Student: The target is a DUF721 domain-containing protein from a Bacteroidales bacterium: MKRTEPQSIGEVMRQAIDSLNMREGLDKARAVDAWQKIAGQHLGAACGRPTVRGNMLIIPVDSAALRQELNLRRSSILRDINARVGSEIISEIRFVGTRKPWA

The starting antibody Fv, numbered sequentially along each chain, is: VH: EVKLLESGPGLVQPSQTLSLTCTVSGFSSLLIEFSWVRQPPGKGLEWIAAIIELGSPSYNSALKSRLSINRDTSKSQVFLKMNSLQTEDTAIYFCTRGIIIGNRDYWGPGTMVTVSS VL: DIQMTQSPPSLSASLGDKVTITCQASQDTNYYLAWYQQKPGKAPRQLIRYESFLVLGTPSRFSGSGSGRDFSFSISNVASEDIASYYCLQHNYPSTFGAGTKLEIK

Predicted starting complex, target first:
């Protein structure tokens, strides 16, 4: 790494923005991983691919009955996810149905 | 309140088949796991089998060829069968219930099974 | 199956001591590591799950640590009610208990 010249204010700001964007992306990936770890093999296989929108973790669940049961446990699941991540990057979790026909 | 109660034959002879029943209250969830765990007298715990609503039954590999776990949801019962009993199968047999994503499990008091001639 | 090697097989401690029990797994347990307490003549109860999460009702003097294949369980300020056998469990399917550790108070 070269350290022989001072960086411009624009360069420092750009580097800070890039670091914040990278950290946000890593935190979202960690939230998805935390859900997959907590859910485990069987529940994970019953759910679709998680996504993150803002501070919301969205998990597709085809089974209406399973979706209802998971929704009853949202607060405890969210707590466990944030505890594993080490921060409260997710403030809400939604278990949603899948759209048809979207195949 | 979740309660579990094991029932079984008590005394059985070698080569016979063990049939255990676990009667469970509060039995209804797609997230439920039921397991059987045994403990020979003076020895440690040995996990035997589990039945998971969302998945296939799972078995201790050393015992798998002799085991079958099933459930009857309408009667709130879980069953364990073990073929070809040997004296080493003498143990207290516990049934347990957990929620896959939950924070607490429940155990029955256990039932003693003695395999002797 | 994932093999669990638990040590020591027995411990003798004085009241107020800190004791530590270890488990080593033959494979990564993928977060599914729990610790159980079994008092004489009783069914086991879970104290810790997800490597380090205290189950509701577990006293804070109990702790778990480690990840991957290497795990520790500690009791700070050992009390007389802690006389029991302790087991690790890797809770993948199939699941496996460690051989257990008997804690005695001298």
């Amino acid at each position: 790494m070269k350290r022989t010249e001072p960086q411009s204010i624009g360069e420092v700001m750009r580097q800070a923005i890039d670091s914040l964007n990278m950290r946000e992306g890593l935190d979202k990936a960690r939230a998805v991983d935390a859900w997959q770890k907590i859910a485990g093999q069987h529940l994970g296989a019953a759910c679709g691919r998680p996504t993150v929108r803002g501070n919301m973790l969205i998990i597709p669940v085809d089974s209406a009955a399973l979706r209802q049961e998971l929704n009853l446990r949202r607060s405890s699941i969210l707590r466990d996810i944030n505890a594993r991540v080490g921060s409260e990057i997710i403030s809400e979790i939604r278990f949603v149905g899948t759209r048809k026909p979207w195949a | 309140e979740v309660k579990l109660l094991e029932s079984g034959p008590g005394l059985v002879q070698p080569s016979q088949t063990l049939s255990l029943t676990c009667t469970v209250s509060g039995f209804s969830s797609l997230l439920i796991e039921f397991s059987w765990v045994r403990q020979p007298p003076g020895k440690g715990l040995e996990w035997i089998a589990a039945i998971i609503e969302l998945g296939s039954p799972s078995y201790n590999s050393a015992l798998k060829s002799r085991l079958s776990i099933n459930r009857d949801t309408s009667k709130s019962q879980v069953f364990l069968k073990m073929n070809s009993l040997q004296t080493e199968d003498t143990a207290i047999y516990f049934c347990t219930r957990g929620i896959i994503i939950g924070n607490r499990d429940y155990w029955g008091p256990g039932t003693m099974v003695t395999v002797s001639s | 199956d994932i093999q669990m090697t638990q040590s020591p097989p027995s411990l003798s401690a004085s009241l107020g001591d800190k004791v530590t029990i270890t488990c080593q797994a033959s494979q990564d347990t993928n977060y599914y590591l729990a610790w159980y307490q079994q008092k004489p003549g009783k069914a086991p109860r879970q104290l810790i799950r997800y490597e380090s999460f205290l189950v509701l009702g577990t006293p804070s003097r109990f702790s778990g640590s480690g990840s991957g294949r290497d795990f520790s369980f500690s009791i700070s300020n050992v009390a007389s009610e802690d006389i029991a056998s302790y087991y690790c469990l890797q809770h993948n399917y199939p699941s496996t208990f460690g051989a257990g550790t008997k804690l005695e108070i001298k």

Tutor: All structures and binding outcomes here are computed predictions, not measurements.

Student: Light Tyr31 rests on target Lys37 and Arg84, light Phe53 on target Asp80 and Ala83, and heavy Ile32 has no stable contact. Does heavy I32Y with light Y31W/F53M improve or worsen binding?

Tutor: It improves predicted binding, so this becomes the working design. Light Trp31 keeps both partners and adds target Ile38, light Met53 keeps its neighbours, and heavy Tyr32 grazes target Arg73. Light Asn30 also gains a hydrogen bond to target Lys37, though some contacts elsewhere disappear. Tryptophan's larger ring may bury more nonpolar surface, but the mutations share the credit.

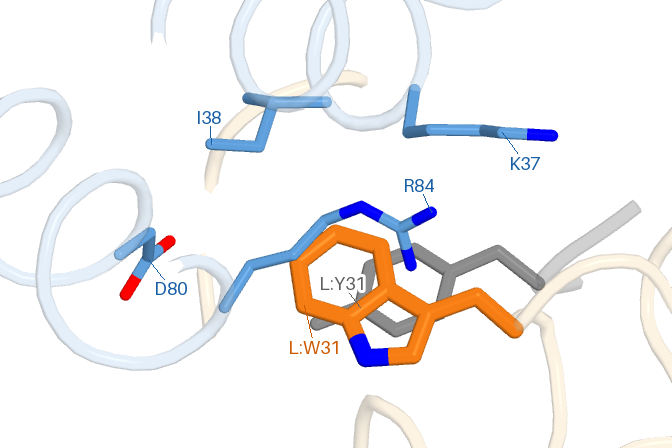
Light Y31W is shown with the old side chain in gray, the new in orange, and target Lys37, Ile38 and Arg84 in blue. Dashes in these pictures mark polar contacts in a single prediction; the text goes by what most predictions agree on, which may be fewer bonds.

Student: Heavy Leu30 lies against target Ala65 and Leu66, and light Asn30 has that new hydrogen bond. Would skipping heavy L30K with light N30V mean missing a better binder?

Tutor: No, predicted binding declines sharply, and no reliable complex emerges. Lysine probably brings charge onto a nonpolar patch, while valine's side chain cannot hydrogen-bond.

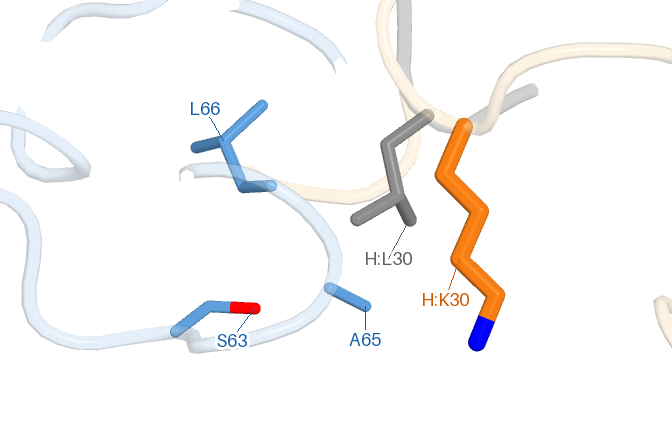
Heavy L30K is shown beside target Ser63, Ala65 and Leu66.

Student: Heavy Ser29 hydrogen-bonds to target Glu69, heavy Leu31 nestles among target Leu43, Leu66, Glu69, Leu70 and Arg73, and light Tyr93 has no regular partner. Is binding better after heavy S29G/L31E with light Y93R?

Tutor: No, it is predicted to be much worse, and the antibody cannot be placed with confidence. A carboxylate among leucines and beside target Glu69 is likely costly, and glycine removes the bonding hydroxyl.

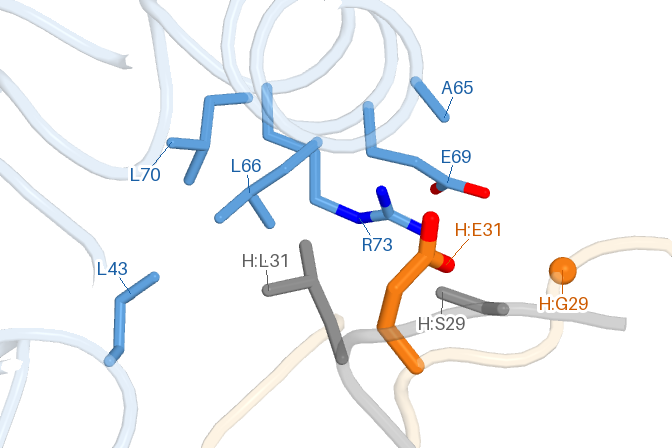
Heavy S29G/L31E is overlaid on the working design's pose, near target Leu43, Leu66, Glu69 and Leu70.

Student: Light Arg49, in the framework, forms a salt bridge with target Asp80. Does light R49Y/Y93I with heavy S29I gain affinity?

Tutor: No, predicted affinity falls steeply. There is no trustworthy structure, but tyrosine cannot form that salt bridge, nor can isoleucine replace serine's bond to target Glu69, so two polar anchors are probably lost.

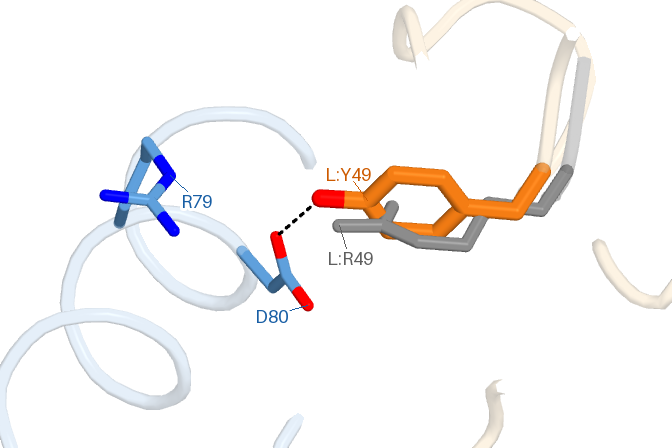
Light R49Y is shown near target Arg79 and Asp80.

Student: Should I expect heavy S29H/L30V with light W31R to leave binding intact? The heavy positions touch target Glu69, Ala65 and Leu66, and the tryptophan covers target Lys37, Ile38 and Arg84.

Tutor: Expect a large change for the worse, with no dependable binding mode. Arginine may be repelled by target Lys37 and Arg84, and the heavy replacements may fit their helix poorly.

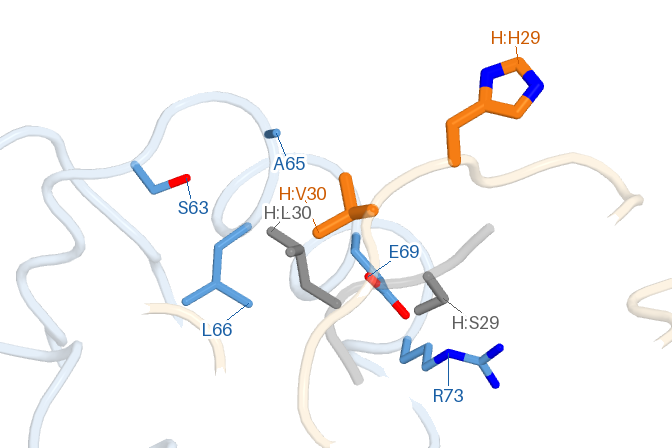
Heavy S29H/L30V is shown with target Ala65, Leu66 and Glu69.

Student: Heavy Leu31 sits in the target's leucine cluster, heavy Gly55 brushes target His42, and light Met53 meets target Asp80 and Ala83. Does heavy L31P/G55A with light M53L help or hurt?

Tutor: It hurts predicted binding. The antibody shifts, leaving heavy Pro31 on target His42 and Leu43, and heavy Ala55 without a steady partner. Light Leu53 keeps methionine's contacts, but heavy Leu30 and Leu54 lose their packing. Proline may reshape the loop and underfill the cluster.

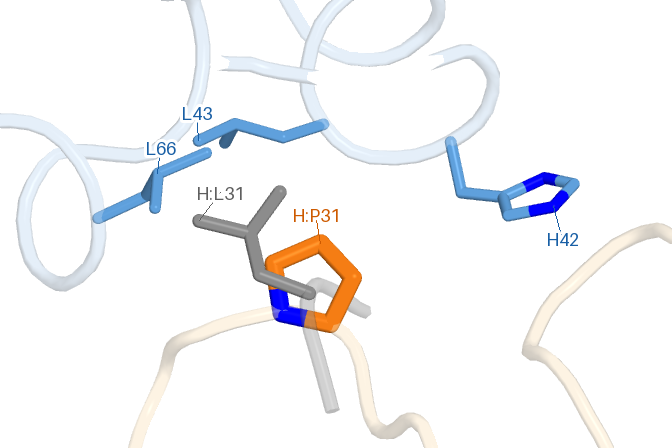
Heavy L31P is shown near target His42, Leu43 and Leu66, with the old binder laid onto the new pose.

Student: Heavy Ile99 grazes target Arg73, and light Tyr32 leans on target Lys37 and hydrogen-bonds to its backbone. Would I miss a better binder by dropping heavy L31G/I99K with light Y32F?

Tutor: No, modelled binding is far poorer, with no settled pose. Presumably glycine vacates the leucine cluster, lysine repels target Arg73, and phenylalanine forfeits the hydrogen bond.

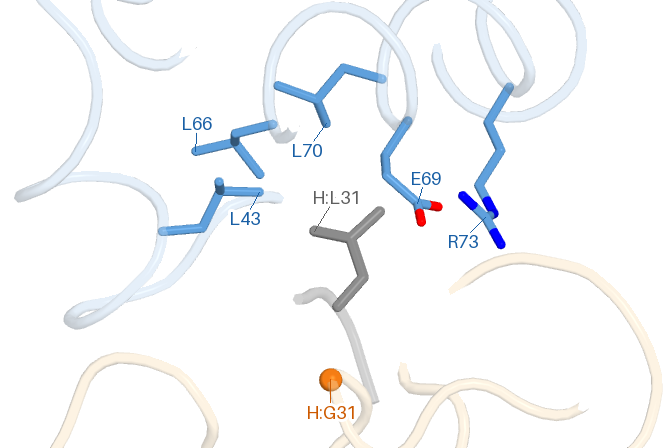
Heavy L31G is overlaid on the working design's pose, among target Leu43, Leu66 and Leu70.

Student: Heavy Leu30 and Leu31 together cover target Ala65 and the leucine cluster. Is binding better after heavy L30F/L31Q, or not?

Tutor: The prediction is much worse. The antibody moves, both new side chains only skim the target, and heavy Ser29 loses its hydrogen bond. Heavy Arg97 gains a salt bridge to target Glu69, apparently too little to replace the hydrophobic packing.

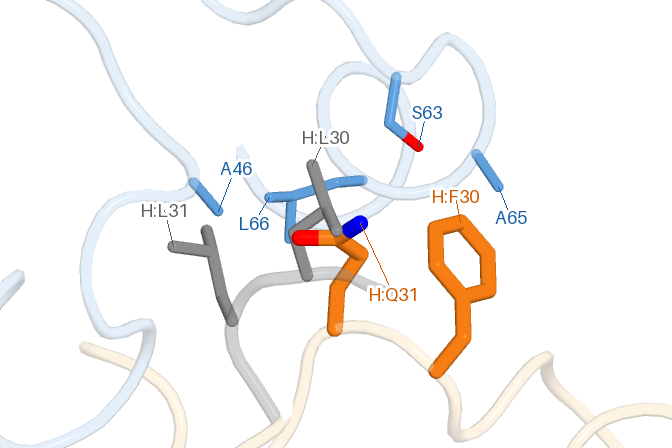
Heavy L30F/L31Q is shown near target Ser63, Ala65 and Leu66, with the old binder laid onto the new pose.

Student: Heavy Leu31, Leu54 and Ile100 all touch target Leu43. Does heavy L31I/L54M/I100Y raise affinity?

Tutor: No, it greatly reduces predicted affinity. Heavy Ile31 retains only target Leu66 and Glu69, heavy Met54 moves to target Ala46, and heavy Tyr100 stays on target Leu43. Heavy Ser29 loses its bond, and heavy Arg97 approaches the like-charged target Arg73. Shape seems to matter as well as hydrophobicity: isoleucine branches closer to the backbone than leucine.

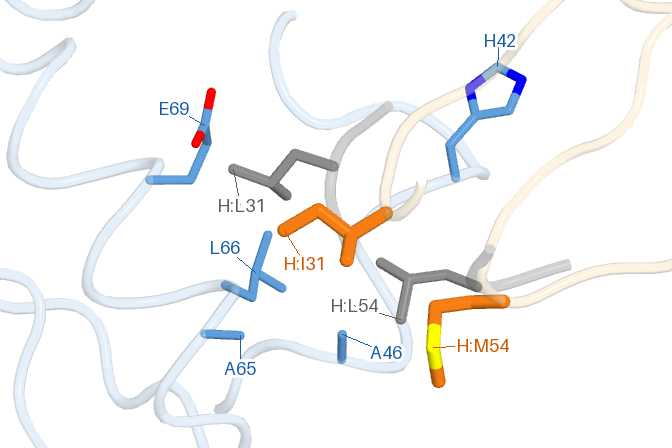
Heavy L31I/L54M is shown near target Ala46, Leu66 and Glu69, with the old binder laid onto the new pose.

Student: Will heavy L31V with light W31R/Y32F preserve binding or change it? The leucine fills the cluster, and both light aromatics contact target Lys37.

Tutor: Predicted binding changes greatly for the worse. No clear pose results, but valine is probably too short, arginine faces positive charges, and phenylalanine lacks the bonding hydroxyl.

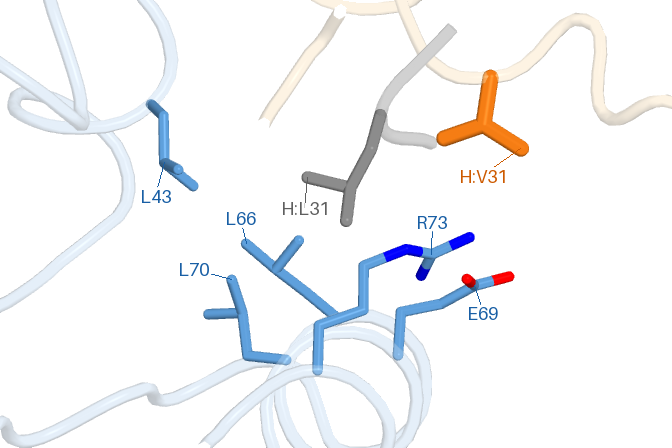
Heavy L31V is overlaid on the working design's pose, among target Leu43, Leu66 and Leu70.

Student: Heavy Gly55 just reaches target His42, while heavy Ile101 presses on target Ile38, Arg73 and Ile77. Does heavy G55A/I101V improve or worsen binding?

Tutor: It improves modelled binding, and both mutations join the working design. Heavy Ala55 settles against target His42, and heavy Val101 keeps target Ile38 and Ile77, although heavy Ile52's contact with that histidine and light Arg49's salt bridge lapse. The small side chains may fit more snugly. G55A also appeared in a poorer design, alongside heavy L31P, so its companions matter.

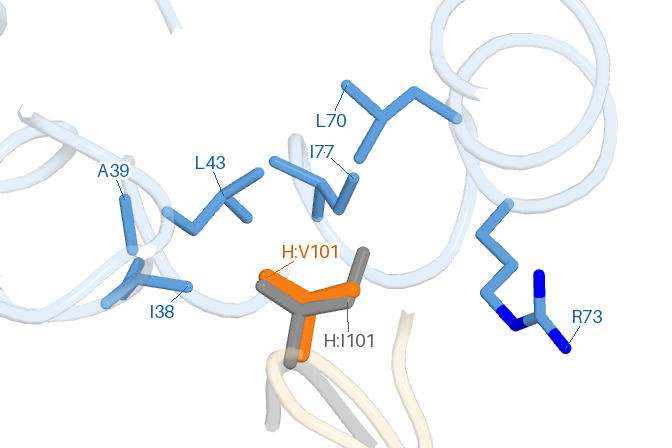
Heavy I101V is shown with target Ile38, Arg73 and Ile77.

Student: Heavy Ser29 still bonds to target Glu69, and light Asn30 now only brushes target Lys37. Would leaving out heavy S29A with light N30K cost me a better binder?

Tutor: No, computed binding drops sharply, and the antibody's placement is uncertain. Alanine lacks serine's hydroxyl, and the new lysine may repel target Lys37.

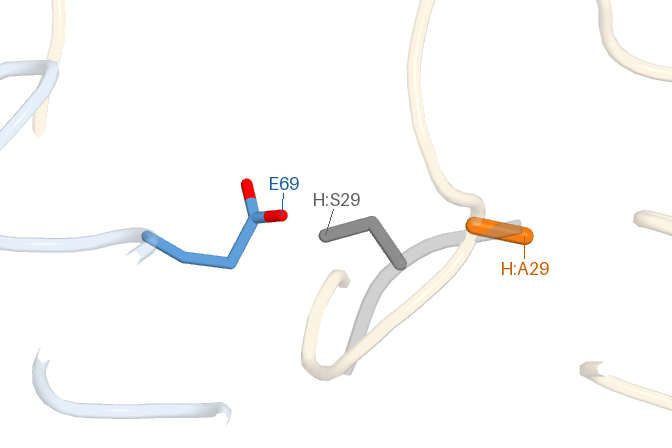
Heavy S29A is shown beside target Glu69.

Student: Heavy Leu54 touches target Leu43, and heavy Ile100 touches target Ala39 and Leu43. Is binding better after heavy L54A/I100F?

Tutor: No, it is predicted to be worse. Heavy Phe100 reaches target Ile38, Ala39, His42, Leu70 and Ile77 but leaves Leu43, which heavy Ala54 scarcely meets. Heavy Ala55 loses target His42, and heavy Val101 loses target Ile38. The ring may gain its contacts at its neighbours' expense.

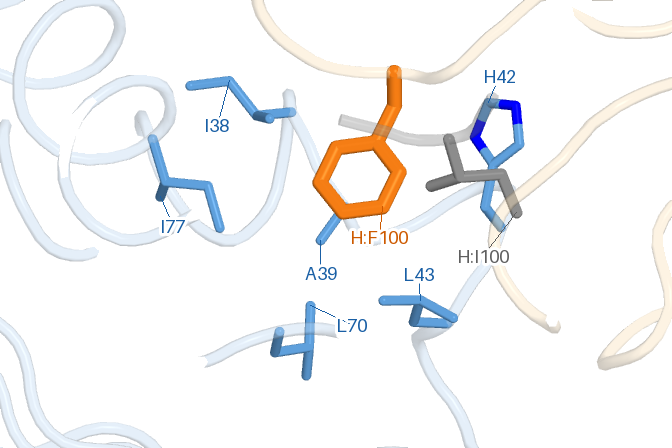
Heavy I100F is shown among target Ile38, Ala39, His42, Leu70 and Ile77.

Student: Light Tyr32 rests on target Lys37 and bonds to its backbone, while heavy Gly102 and light Pro94 make no lasting contact. Does heavy G102S with light Y32Q/P94G gain affinity?

Tutor: Yes, predicted affinity improves, making this the working design. Light Gln32 loses the packing but keeps the hydrogen bond, which an amide can donate. The other two positions still lack contacts. Heavy Ile52 regains target His42, and light Arg49 and Glu51 form salt bridges with target Asp80 and Arg84, respectively. The benefit may come from loop adjustments, with no single mutation identifiable as the cause.

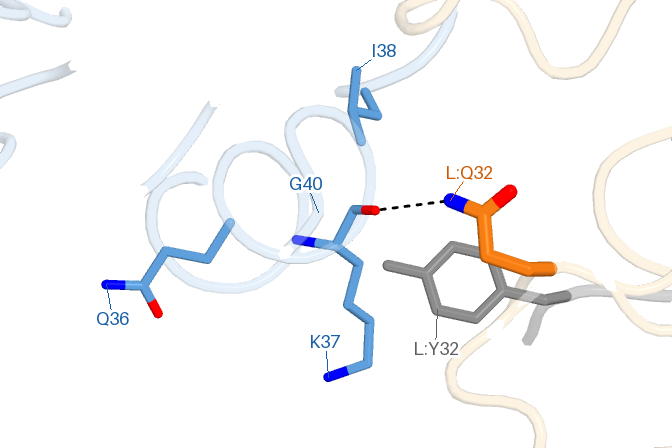
Light Y32Q is shown near target Lys37, Ile38 and Gly40.

Student: Light Glu51 now pairs with target Arg84, light Tyr93 skims target Gln41, and heavy Glu33 has no stable partner. Should heavy E33A with light E51A/Y93S leave binding intact?

Tutor: Expect it to weaken greatly. None of the new residues holds a contact. Losing the salt bridge plausibly outweighs gains elsewhere, including backbone hydrogen bonds, though the other mutations may also contribute.

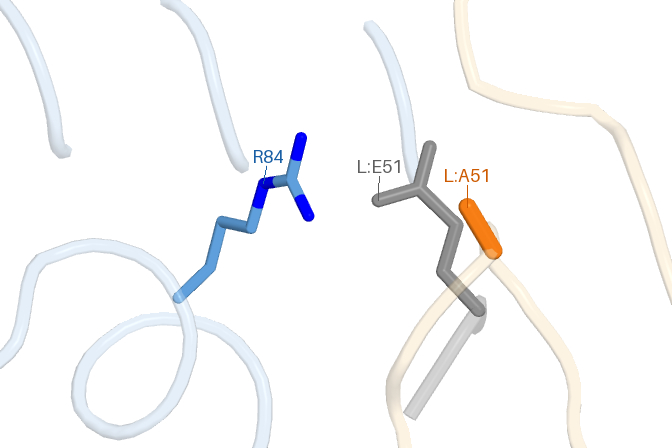
Light E51A is shown beside target Arg84.

Student: Heavy Tyr32 grazes target Arg73, light Trp31 covers target Lys37, Ile38 and Arg84, and light Gly94 has no steady contact. Does reverting them, through heavy Y32I with light W31Y/G94P, improve or worsen binding?

Tutor: It worsens predicted binding considerably. Light Tyr31 misses target Ile38. Heavy Ile32 picks up target Leu66 and Glu69, but heavy Leu30 and Leu31 lose part of their packing, and heavy Arg97 nears target Arg73. Heavy Tyr32 may therefore help position its loop, though no design tests it alone.

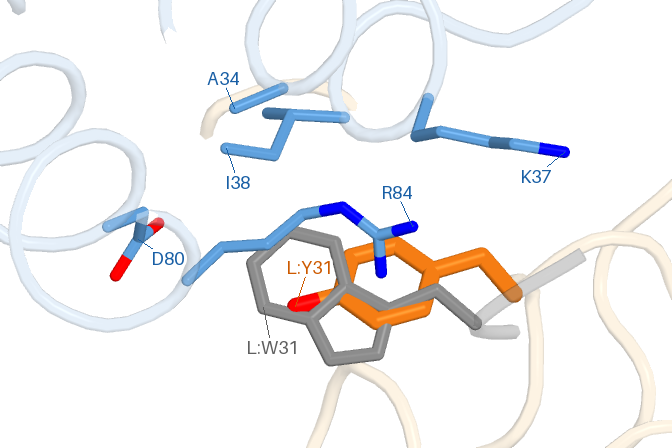
Light W31Y is shown with target Lys37, Ile38 and Arg84.

Student: Heavy Leu54, light Asn30 and light Met53 rest on target Leu43, Lys37 and Ala83, respectively. If I drop heavy L54Q with light N30Y/M53E, do I miss a better binder?

Tutor: No, predicted binding is far weaker, without a convincing complex. Glutamine and glutamate probably suit those nonpolar contacts poorly, and glutamate may also repel target Asp80.

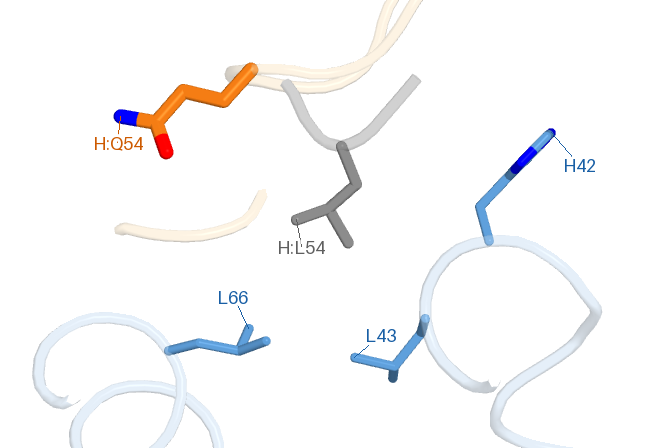
Heavy L54Q is overlaid on the working design's pose, near target His42, Leu43 and Leu66.

Student: Heavy Leu54 and Ile100 share target Leu43, and heavy Ala55 meets target His42. Is binding better after heavy L54R/A55F/I100T?

Tutor: No, it is modelled as much worse, and the pose is unresolved. Arginine and threonine likely weaken the hydrophobic cover over target Leu43, while phenylalanine may crowd the histidine.

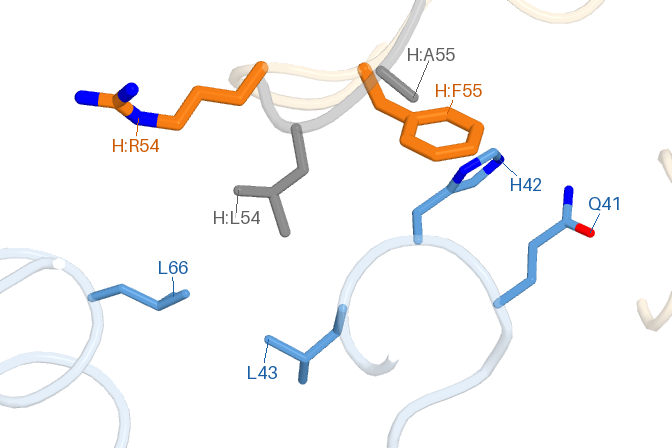
Heavy L54R/A55F is overlaid on the working design's pose, near target Gln41, His42 and Leu43.

Student: Which design is best overall?

Tutor: The one carrying heavy I32Y/G55A/I101V/G102S and light Y31W/Y32Q/F53M/P94G. Its interface is confidently modelled, and its predicted binding is far better than at the start. Its sequence is: VH: EVKLLESGPGLVQPSQTLSLTCTVSGFSSLLYEFSWVRQPPGKGLEWIAAIIELASPSYNSALKSRLSINRDTSKSQVFLKMNSLQTEDTAIYFCTRGIIVSNRDYWGPGTMVTVSS VL: DIQMTQSPPSLSASLGDKVTITCQASQDTNWQLAWYQQKPGKAPRQLIRYESMLVLGTPSRFSGSGSGRDFSFSISNVASEDIASYYCLQHNYGSTFGAGTKLEIK

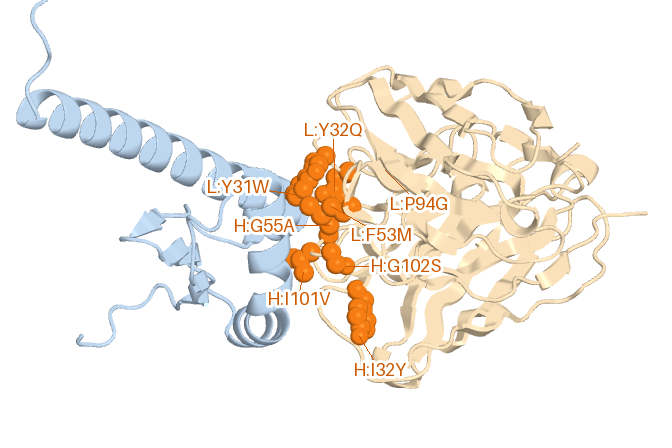
The final complex is shown with the target pale blue, the binder pale orange, and side chains that differ from the start as orange spheres.

Student: So what does this target want from a binder?

Tutor: The predictions favor a closely fitted hydrophobic core with polar anchors around it, although grouped mutations leave each position's role an inference. On the heavy chain, that means Leu31 among target Leu43, Leu66 and Leu70, supported by heavy Leu30, Leu54 and Ile100. Small nonpolar residues suit heavy 55, against target His42, and heavy 101, against target Ile38 and Ile77. Heavy Ser29 supplies a hydroxyl to target Glu69.

On the light chain, they favor Trp31's broad ring across target Lys37, Ile38 and Arg84, and a donor such as light Gln32 for the target's Lys37 backbone. Light Arg49 and Glu51 complement the charges of target Asp80 and Arg84.

They argue against putting charged or polar residues in the core, placing positive charge near target Lys37, Arg73 or Arg84, and removing the polar anchors. Even conservative swaps deserve caution: every design that replaces heavy Leu31, including with isoleucine or valine, is predicted to bind worse.